The surface that this nanobody covered on its target, an HTH LytTR-type domain-containing protein, ran from a helix across several strands and their connecting loops, mixing hydrophobic side chains with polar and charged ones. All structures and binding effects described here were computed, not measured.

Target sequence: MESINLENNLKLSFEKLPHTIRLIISKTDEEWVCKKETLKKLFEFVNIDQAHVFRGRLQLIKIDDRITIQIKNENISTISAKTFKEVLNKLK

Starting nanobody: QWQLVESGGGLVQAGGSLRLSCTASGFTIKDEVTAWYRQTAGNEREWVAFINGYGATEYAKSVKGRFTISRDNAKNTVYLQMNSLKPEDTAVYYCATTNDEGGYLSKFHWGQGTPVTVSS

Structure prediction before any mutation:
């Protein structure tokens, strides 16, 4: 399971499942929210200049080379598209 | 058919203010991500601000504290209030919004642009 450390003791984790990747936001190892998506669509997302994935409580918004992670009405953290793509490559 | 139309651009002196509007038709802007970009001749579009469906906002460093993005759901419109304008804010301003055509992955769709000129 790959992960990216975020601000404020938050972590974005990537759990590989048979047909999908489970993205998990946790704080101090307590899971707050998760969403599933295919690796194919995650690669499509990271390679589009401006894109939005997920519509529920967890949302990812890509603006150029930055990905903003949102839970509801709050921007939790921003990571580079490069870092996100490096993790996706490890999950192939 | 859906459409996204910017308005409110014009000529303004440095230090002045201007409010841009981005009105959606054929779809509801309430749950979408809406962003403002700007572009000068010969350059790539530069991101300015966005607002998400929950009302969370972000700004580029060059405009933070001077520009405010907001949404009026009753008018199906997103605004960009631009205060303390500088000559370097001169650009064509574009509105772009997501439109749920494919479920969890949405790409941005653009308006036609509205020109803003800030004179020194």
């Amino acid at each position: 399971m790959e992960s990216i450390n975020l601000e404020n003791n938050l972590k974005l984790s990537f759990e590989k499942l048979p047909h999908t990747i489970r993205l998990i936001i946790s704080k101090t190892d307590e899971e707050w929210v998760c969403k599933k998506e295919t690796l194919k669509k995650l690669f499509e997302f990271v390679n589009i200049d401006q894109a939005h994935v997920f519509r529920g409580r967890l949302q990812l918004i890509k603006i150029d080379d930055r990905i903003t992670i949102q839970i509801k009405n709050e921007n939790i953290s921003t990571i580079s598209a490069k870092t996100f793509k490096e993790v996706l490559n490890k999950l192939k | 058919q859906w459409q996204l139309v910017e308005s409110g651009g014009g000529l303004v002196q440095a230090g002045g203010s201007l409010r841009l509007s981005c009105t959606a038709s054929g779809f509801t802007i309430k749950d979408e991500v809406t962003a403002w970009y700007r572009q000068t001749a010969g350059n790539e579009r530069e991101w300015v601000a966005f607002i998400n469906g929950y009302g969370a906002t972000e700004y580029a460093k060059s405009v933070k504290g001077r520009f405010t993005i907001s949404r009026d759901n009753a008018k199906n419109t997103v605004y960009l209030q631009m205060n303390s304008l500088k000559p370097e804010d001169t650009a064509v301003y574009y509105c772009a919004t997501t439109n749920d055509e494919g479920g969890y992955l949405s790409k941005f769709h653009w308006g036609q642009g509205t020109p803003v000129t800030v004179s020194s």

Residues are numbered sequentially along each chain, without an antibody numbering scheme. The nanobody's binding loops are CDR1, CDR2 and CDR3. Each design applied its swaps to the best nanobody so far, called the current lead.

The first design paired F50N with E58N in CDR2. F50 had rested against target I61, I63 and T68, while E58 had hydrogen-bonded to target N75. The pair was predicted to weaken binding. No reliable model of the complex emerged, but a small polar asparagine would probably cover the isoleucines poorly.

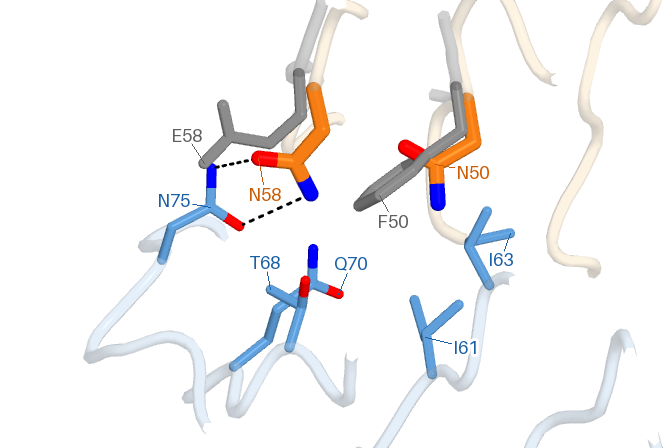
F50N and E58N are shown with target I61, I63, T68 and N75, with old side chains in gray, new ones in orange and target residues in blue. Each close-up shows one of several predicted models, with close polar atoms joined by dashes; the text follows the consensus of the predictions, so the two can differ.

V33I enlarged a CDR1 residue lying against target H52 and I61, and T57Y replaced a CDR2 residue whose backbone bonded to target N75. Weaker binding was predicted. The nanobody's placement was uncertain, so crowding by the larger side chains remained only a possibility.

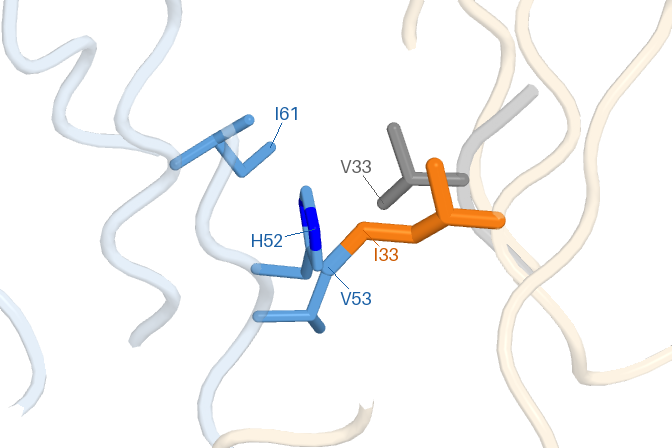
V33I is shown beside target H52, V53 and I61.

In CDR3, T98Q lengthened a side chain that touched target H52, while G102A altered a glycine with no steady target contact. These swaps were predicted to weaken binding greatly. The new contacts could not be established; glutamine may have lacked room, or the loop may have needed glycine's flexibility.

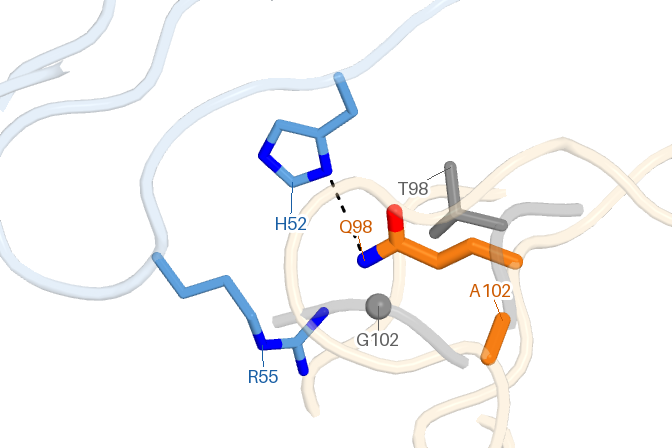
T98Q and G102A appear with target H52 and R55.

Y54S removed a CDR2 ring from target Q59, K72 and N73, and L105Y replaced a CDR3 leucine that met E44 and F45 on the target helix. Predicted binding weakened, and the complex could not be modelled with confidence. Either lost packing in CDR2 or excess bulk against the helix could have contributed.

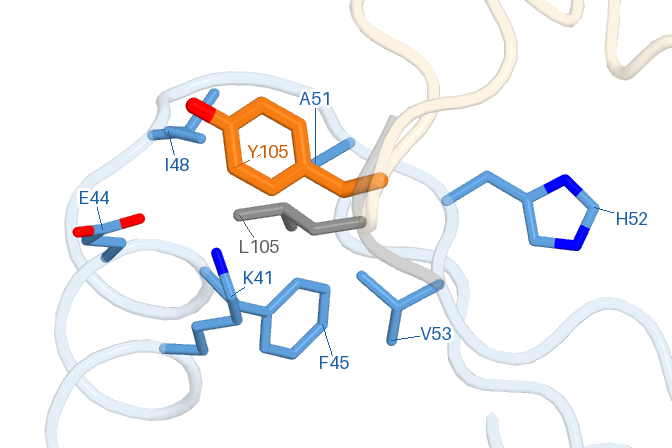
L105Y is shown with target E44, F45, I48, A51 and V53.

The next design combined L105V, at the same helix contact, with F108I, where the CDR3 phenylalanine had covered target Q50, A51 and I63. It was predicted to weaken binding. Although no dependable structure resulted, smaller side chains that branch near the backbone might have fallen short of those surfaces.

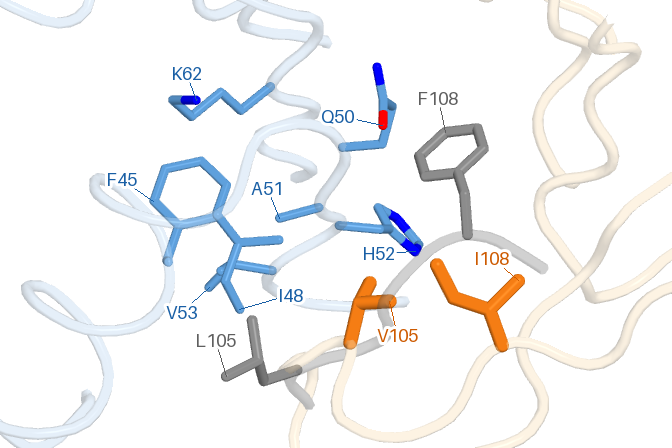
L105V and F108I appear with target F45, I48, Q50 and A51.

Y54L put leucine in place of the ring against target Q59, K72 and N73, while F108Y added a hydroxyl to the ring against target Q50, A51 and I63. A large weakening of binding was predicted. With the geometry unresolved, the cause was unclear, though burying a hydroxyl without a partner is generally costly.

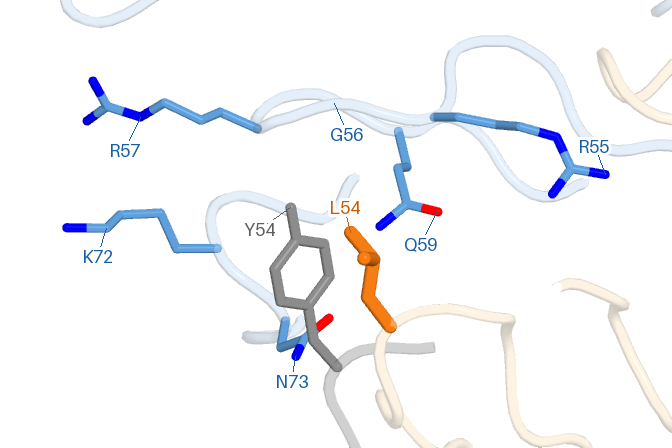
Y54L is shown with target R55, Q59, K72 and N73.

Y104W and K107R both lay in CDR3. Y104 had packed against target F54 and shared a backbone hydrogen bond with it, whereas K107 had only grazed target I48, Q50 and A51. Together they were predicted to strengthen binding greatly, and this design became the current lead.

W104 gave up the target F54 contacts, but packed against target E37, K41, F45 and V53 and hydrogen-bonded to E44. R107 settled against target I48, and binder L105 gained contacts with target A51 and V53. Tryptophan's broad ring and hydrogen-bonding NH probably suited this partly hydrophobic, partly charged patch, although the swaps were not tested separately.

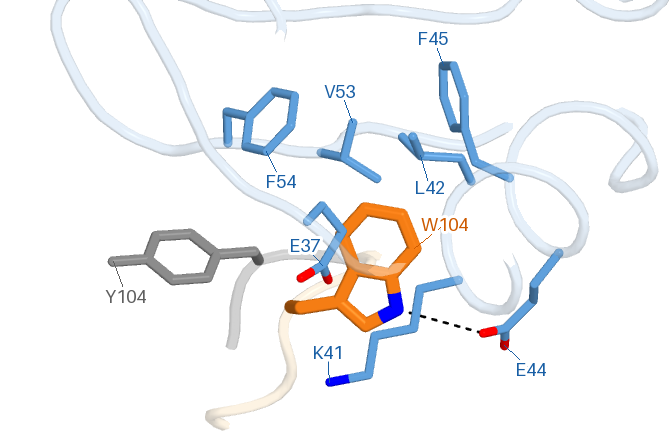
Y104W is shown among target E37, K41, E44, F45, V53 and F54.

On this new background, D100K reversed a CDR3 charge lying against target R55, and R107S shortened the side chain touching target I48. The combination was predicted to weaken binding sharply. K100 still met target R55, suggesting repulsion between positive charges, while S107 only brushed target I48 and Q50.

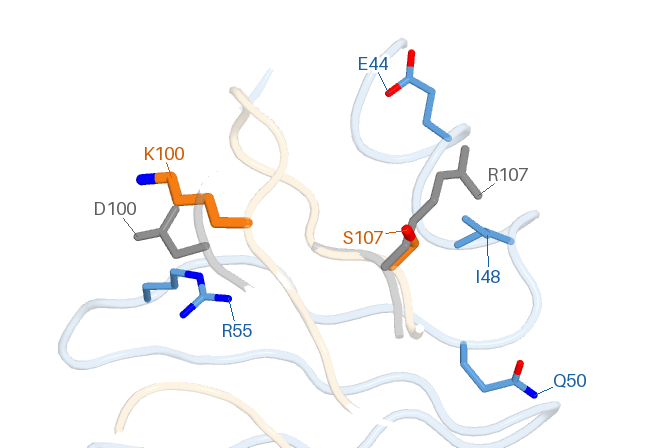
R107S and D100K appear with target E44, I48, Q50 and R55.

D100E lengthened the acid beside target R55, and F108I replaced the ring over target Q50 and A51. Binding was predicted to weaken greatly, and no trustworthy arrangement was obtained. Both designs containing F108I had thus fared poorly, consistent with a need for the flat ring, though neither isolated it.

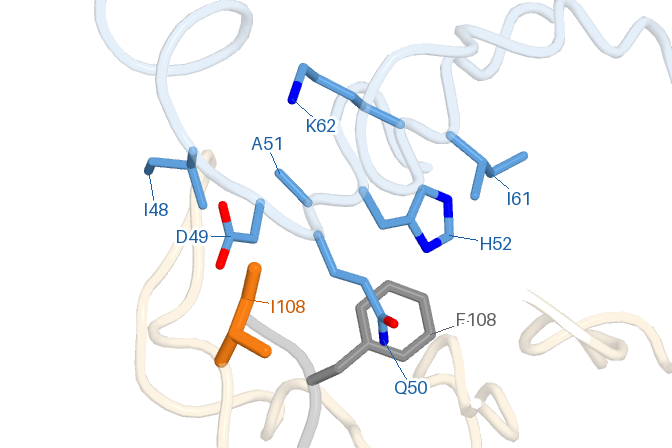
F108I is shown with target I48, Q50, A51 and H52.

A56S added a hydroxyl to a CDR2 residue touching target N73. Alongside it, W104Y restored tyrosine where tryptophan had spanned the target helix and V53. The prediction was for much weaker binding. S56 bonded to the backbone of target N73, and R107 formed a salt bridge with target E44. Y104 regained its backbone bond to target F54 and touched K41 and V53, but lacked tryptophan's contacts with E37, E44 and F45. The added polar bonds apparently could not make up for the smaller ring.

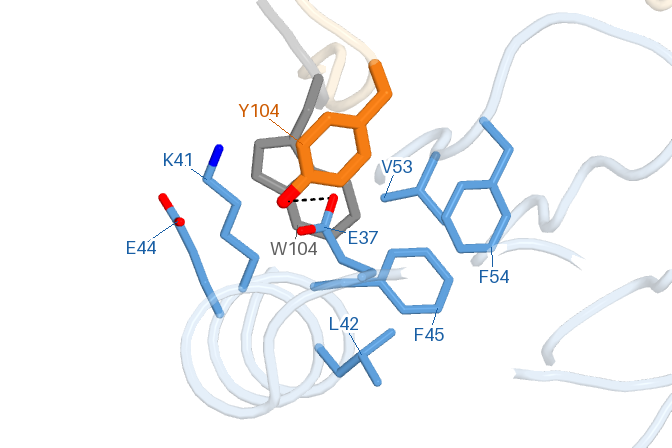
W104Y appears with target K41, E44, F45, V53 and F54.

I29F changed a CDR1 residue without a steady target contact, and E58L replaced an acid that by now only skimmed target T68. This design was predicted to weaken binding. L58 packed against target T68 and F29 remained out of steady contact, so the contacts did not explain the decline.

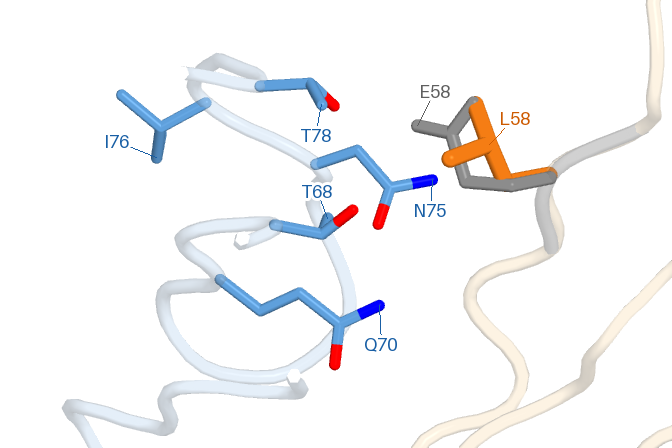
E58L is shown with target T68, Q70, N75 and I76.

Y54F removed the hydroxyl from the ring against target Q59, K72 and N73, while W104Y again replaced the tryptophan against the target helix. Predicted binding weakened greatly. F54 of the binder kept the tyrosine's partners, but Y104 was left with packing on target E37 and a backbone bond to target F54. Binder L105 also lost target A51 and V53, and D100 lost target R55. The pattern suggested that tryptophan helped seat the surrounding loop.

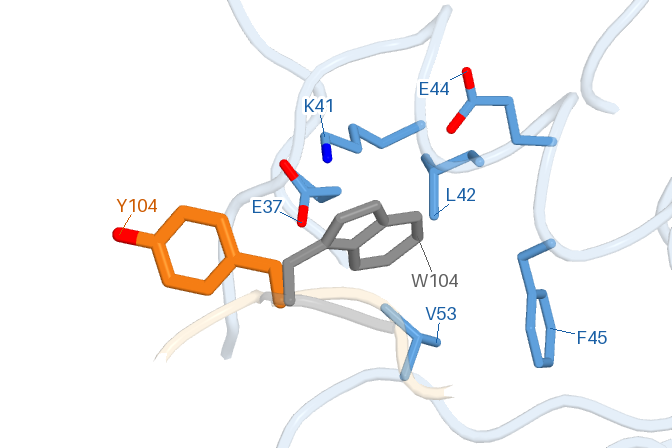
W104Y is shown with target E37, K41, E44, F45 and V53.

D31I replaced a CDR1 residue whose backbone bonded to target R55. Its companion, S106V, replaced a CDR3 serine that hydrogen-bonded to the same arginine and paired with the backbone of target H52. The swaps were predicted to weaken binding. I31 made no steady contact, and V106 kept the backbone pairing but merely packed against the arginine. Losing polar partners for target R55 was a likely cause, although some CDR2 packing also disappeared.

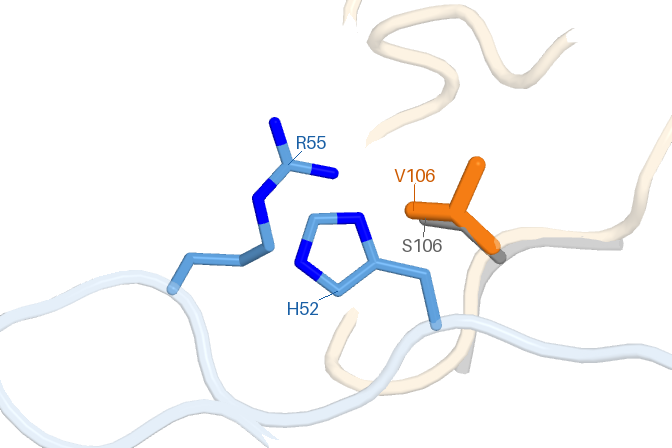
S106V appears beside target H52 and R55.

E32W replaced the CDR1 glutamate that formed a salt bridge with target R55, and Y54Q replaced the ring against target Q59, K72 and N73. Modelled binding weakened. W32 lay against target H52 and R55, while Q54 retained only target N73, and contacts shifted elsewhere in the interface. Aromatic packing may have been a poor substitute for the charge pair.

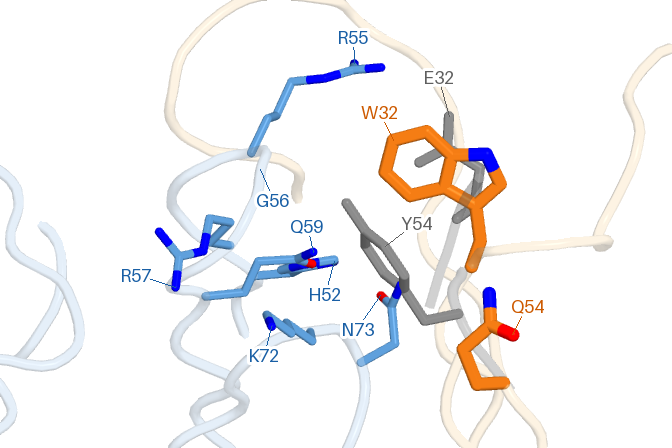
Y54Q and E32W are shown with target H52, R55, Q59, K72 and N73.

Within CDR2, N52L replaced an asparagine that touched and hydrogen-bonded to target Q70, while T57M changed a residue that no longer made steady contact. The pair was predicted to strengthen binding, and both swaps entered the current lead. L52 packed against target I61 as well as Q70, whereas M57 found no steady partner. Framework residue Y37 gained a hydrogen bond to target D64 and binder E58 reached target I76, although other CDR2 packing was lost. Leucine plausibly offered a better match to the hydrophobic strand surface.

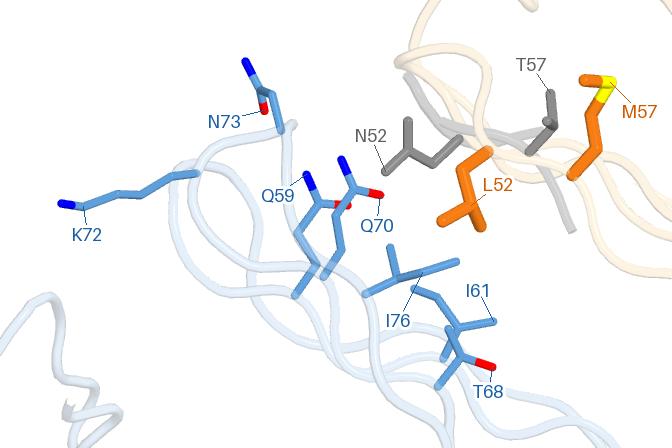
N52L and T57M appear with target I61, T68, Q70 and N73.

T98L altered a residue in slight contact with target H52 and R55, and S106N enlarged the serine that hydrogen-bonded to both. These swaps were predicted to weaken binding severely. The complex was too uncertain to interpret, but limited room here would fit the earlier results with T98Q and S106V.

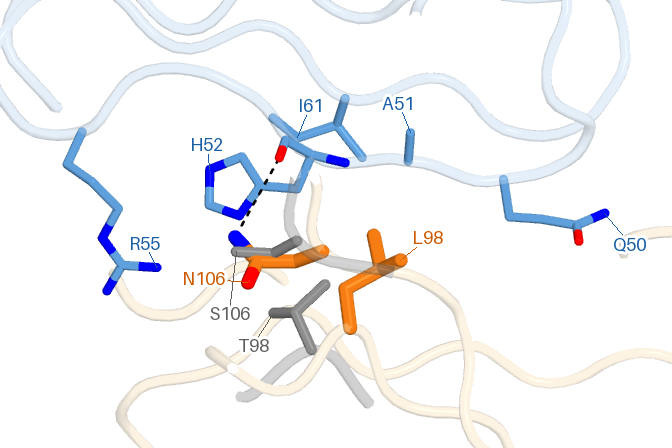
S106N and T98L are shown with target Q50, H52 and R55.

M57P placed proline at a CDR2 position lacking steady contact, and N99R changed a CDR3 residue that only grazed target R55. Binding was predicted to strengthen, making this design the current lead. Neither new residue gained a contact of its own. However, binder G55 now paired with the backbone of target N73, and the binder's A56 backbone and E58 bonded to target N75. Proline may have held CDR2 in a favorable shape, though a contribution from R99 could not be excluded.

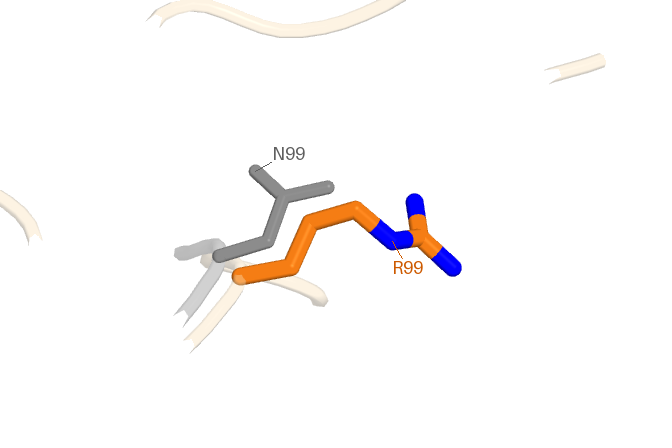
N99R is shown with no target residue close enough to be drawn.

D100E extended the acid resting against target R55, while S106G removed the side chain that hydrogen-bonded to it. The design was predicted to weaken binding greatly. E100 scarcely reached the arginine, and G106 kept only the backbone pairing with target H52. Binder Y37 also lost its hydrogen bonds to target Q50 and D64. The fit around the arginine seemed to depend on short, accurately placed polar groups.

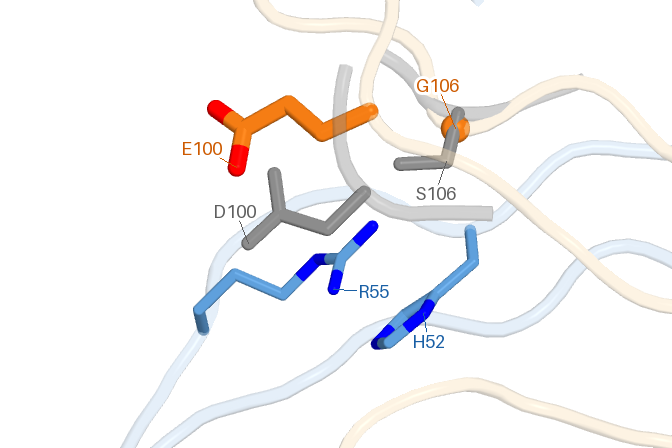
S106G and D100E appear with target H52 and R55.

D31Y changed a residue now only lightly touching target H52 and R55, and G55S added a side chain to the glycine paired with the backbone of target N73. Predicted binding was essentially unchanged, so the current lead was retained. S55 kept that pairing, bonded to target Q70 and N75 and touched E74, while Y31 brushed target R55. The additional contacts brought no evident net benefit.

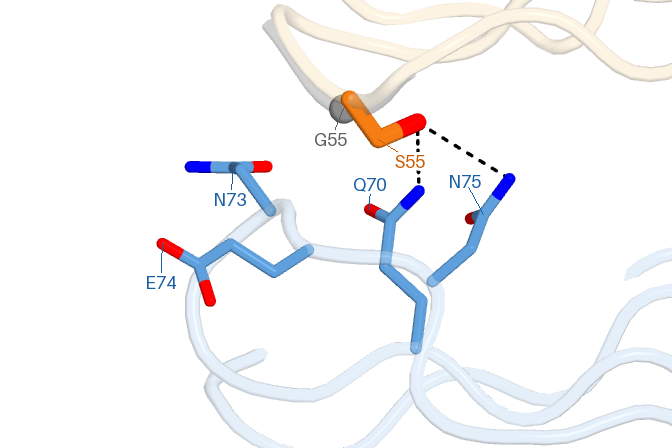
G55S is shown with target Q70, N73, E74 and N75.

The best design overall carried N52L, T57P, N99R, Y104W and K107R relative to the start. It was predicted to bind far more strongly than the starting nanobody, and its interface was modelled with confidence.

Final nanobody: QWQLVESGGGLVQAGGSLRLSCTASGFTIKDEVTAWYRQTAGNEREWVAFILGYGAPEYAKSVKGRFTISRDNAKNTVYLQMNSLKPEDTAVYYCATTRDEGGWLSRFHWGQGTPVTVSS

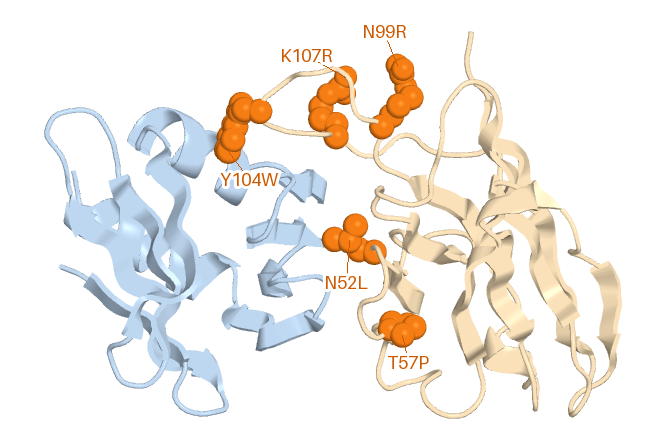
The whole final complex is shown with the target in pale blue, the binder in pale orange and the side chains that differ from the start as orange spheres.

Against the target helix and adjoining strand, the predictions favored large hydrophobic side chains in CDR3. Binder W104 had the strongest support, since both designs that restored tyrosine fared much worse. Beside it, L105 covered target F45, A51 and V53, R107 met target I48, and F108 lay over target Q50, A51 and I63. Around target R55, the preference was for acidic or small polar partners: binder E32 for the salt bridge, D100 alongside, and S106, which also paired with the backbone of target H52.

On the strand surface around target I61 and I63, the predictions favored nonpolar packing from binder V33, W47, F50 and L52. Hydrogen bonds bordered this patch, from binder Y37 to target Q50 and D64 and from a proline-containing CDR2 to target N73 and N75. Because swaps came in pairs, these individual preferences remained inferences. Taken together, the predictions argued against shrinking the binder's aromatic contacts, placing a positive charge directly against target R55, or exchanging that arginine's polar partners for bulkier or hydrophobic ones.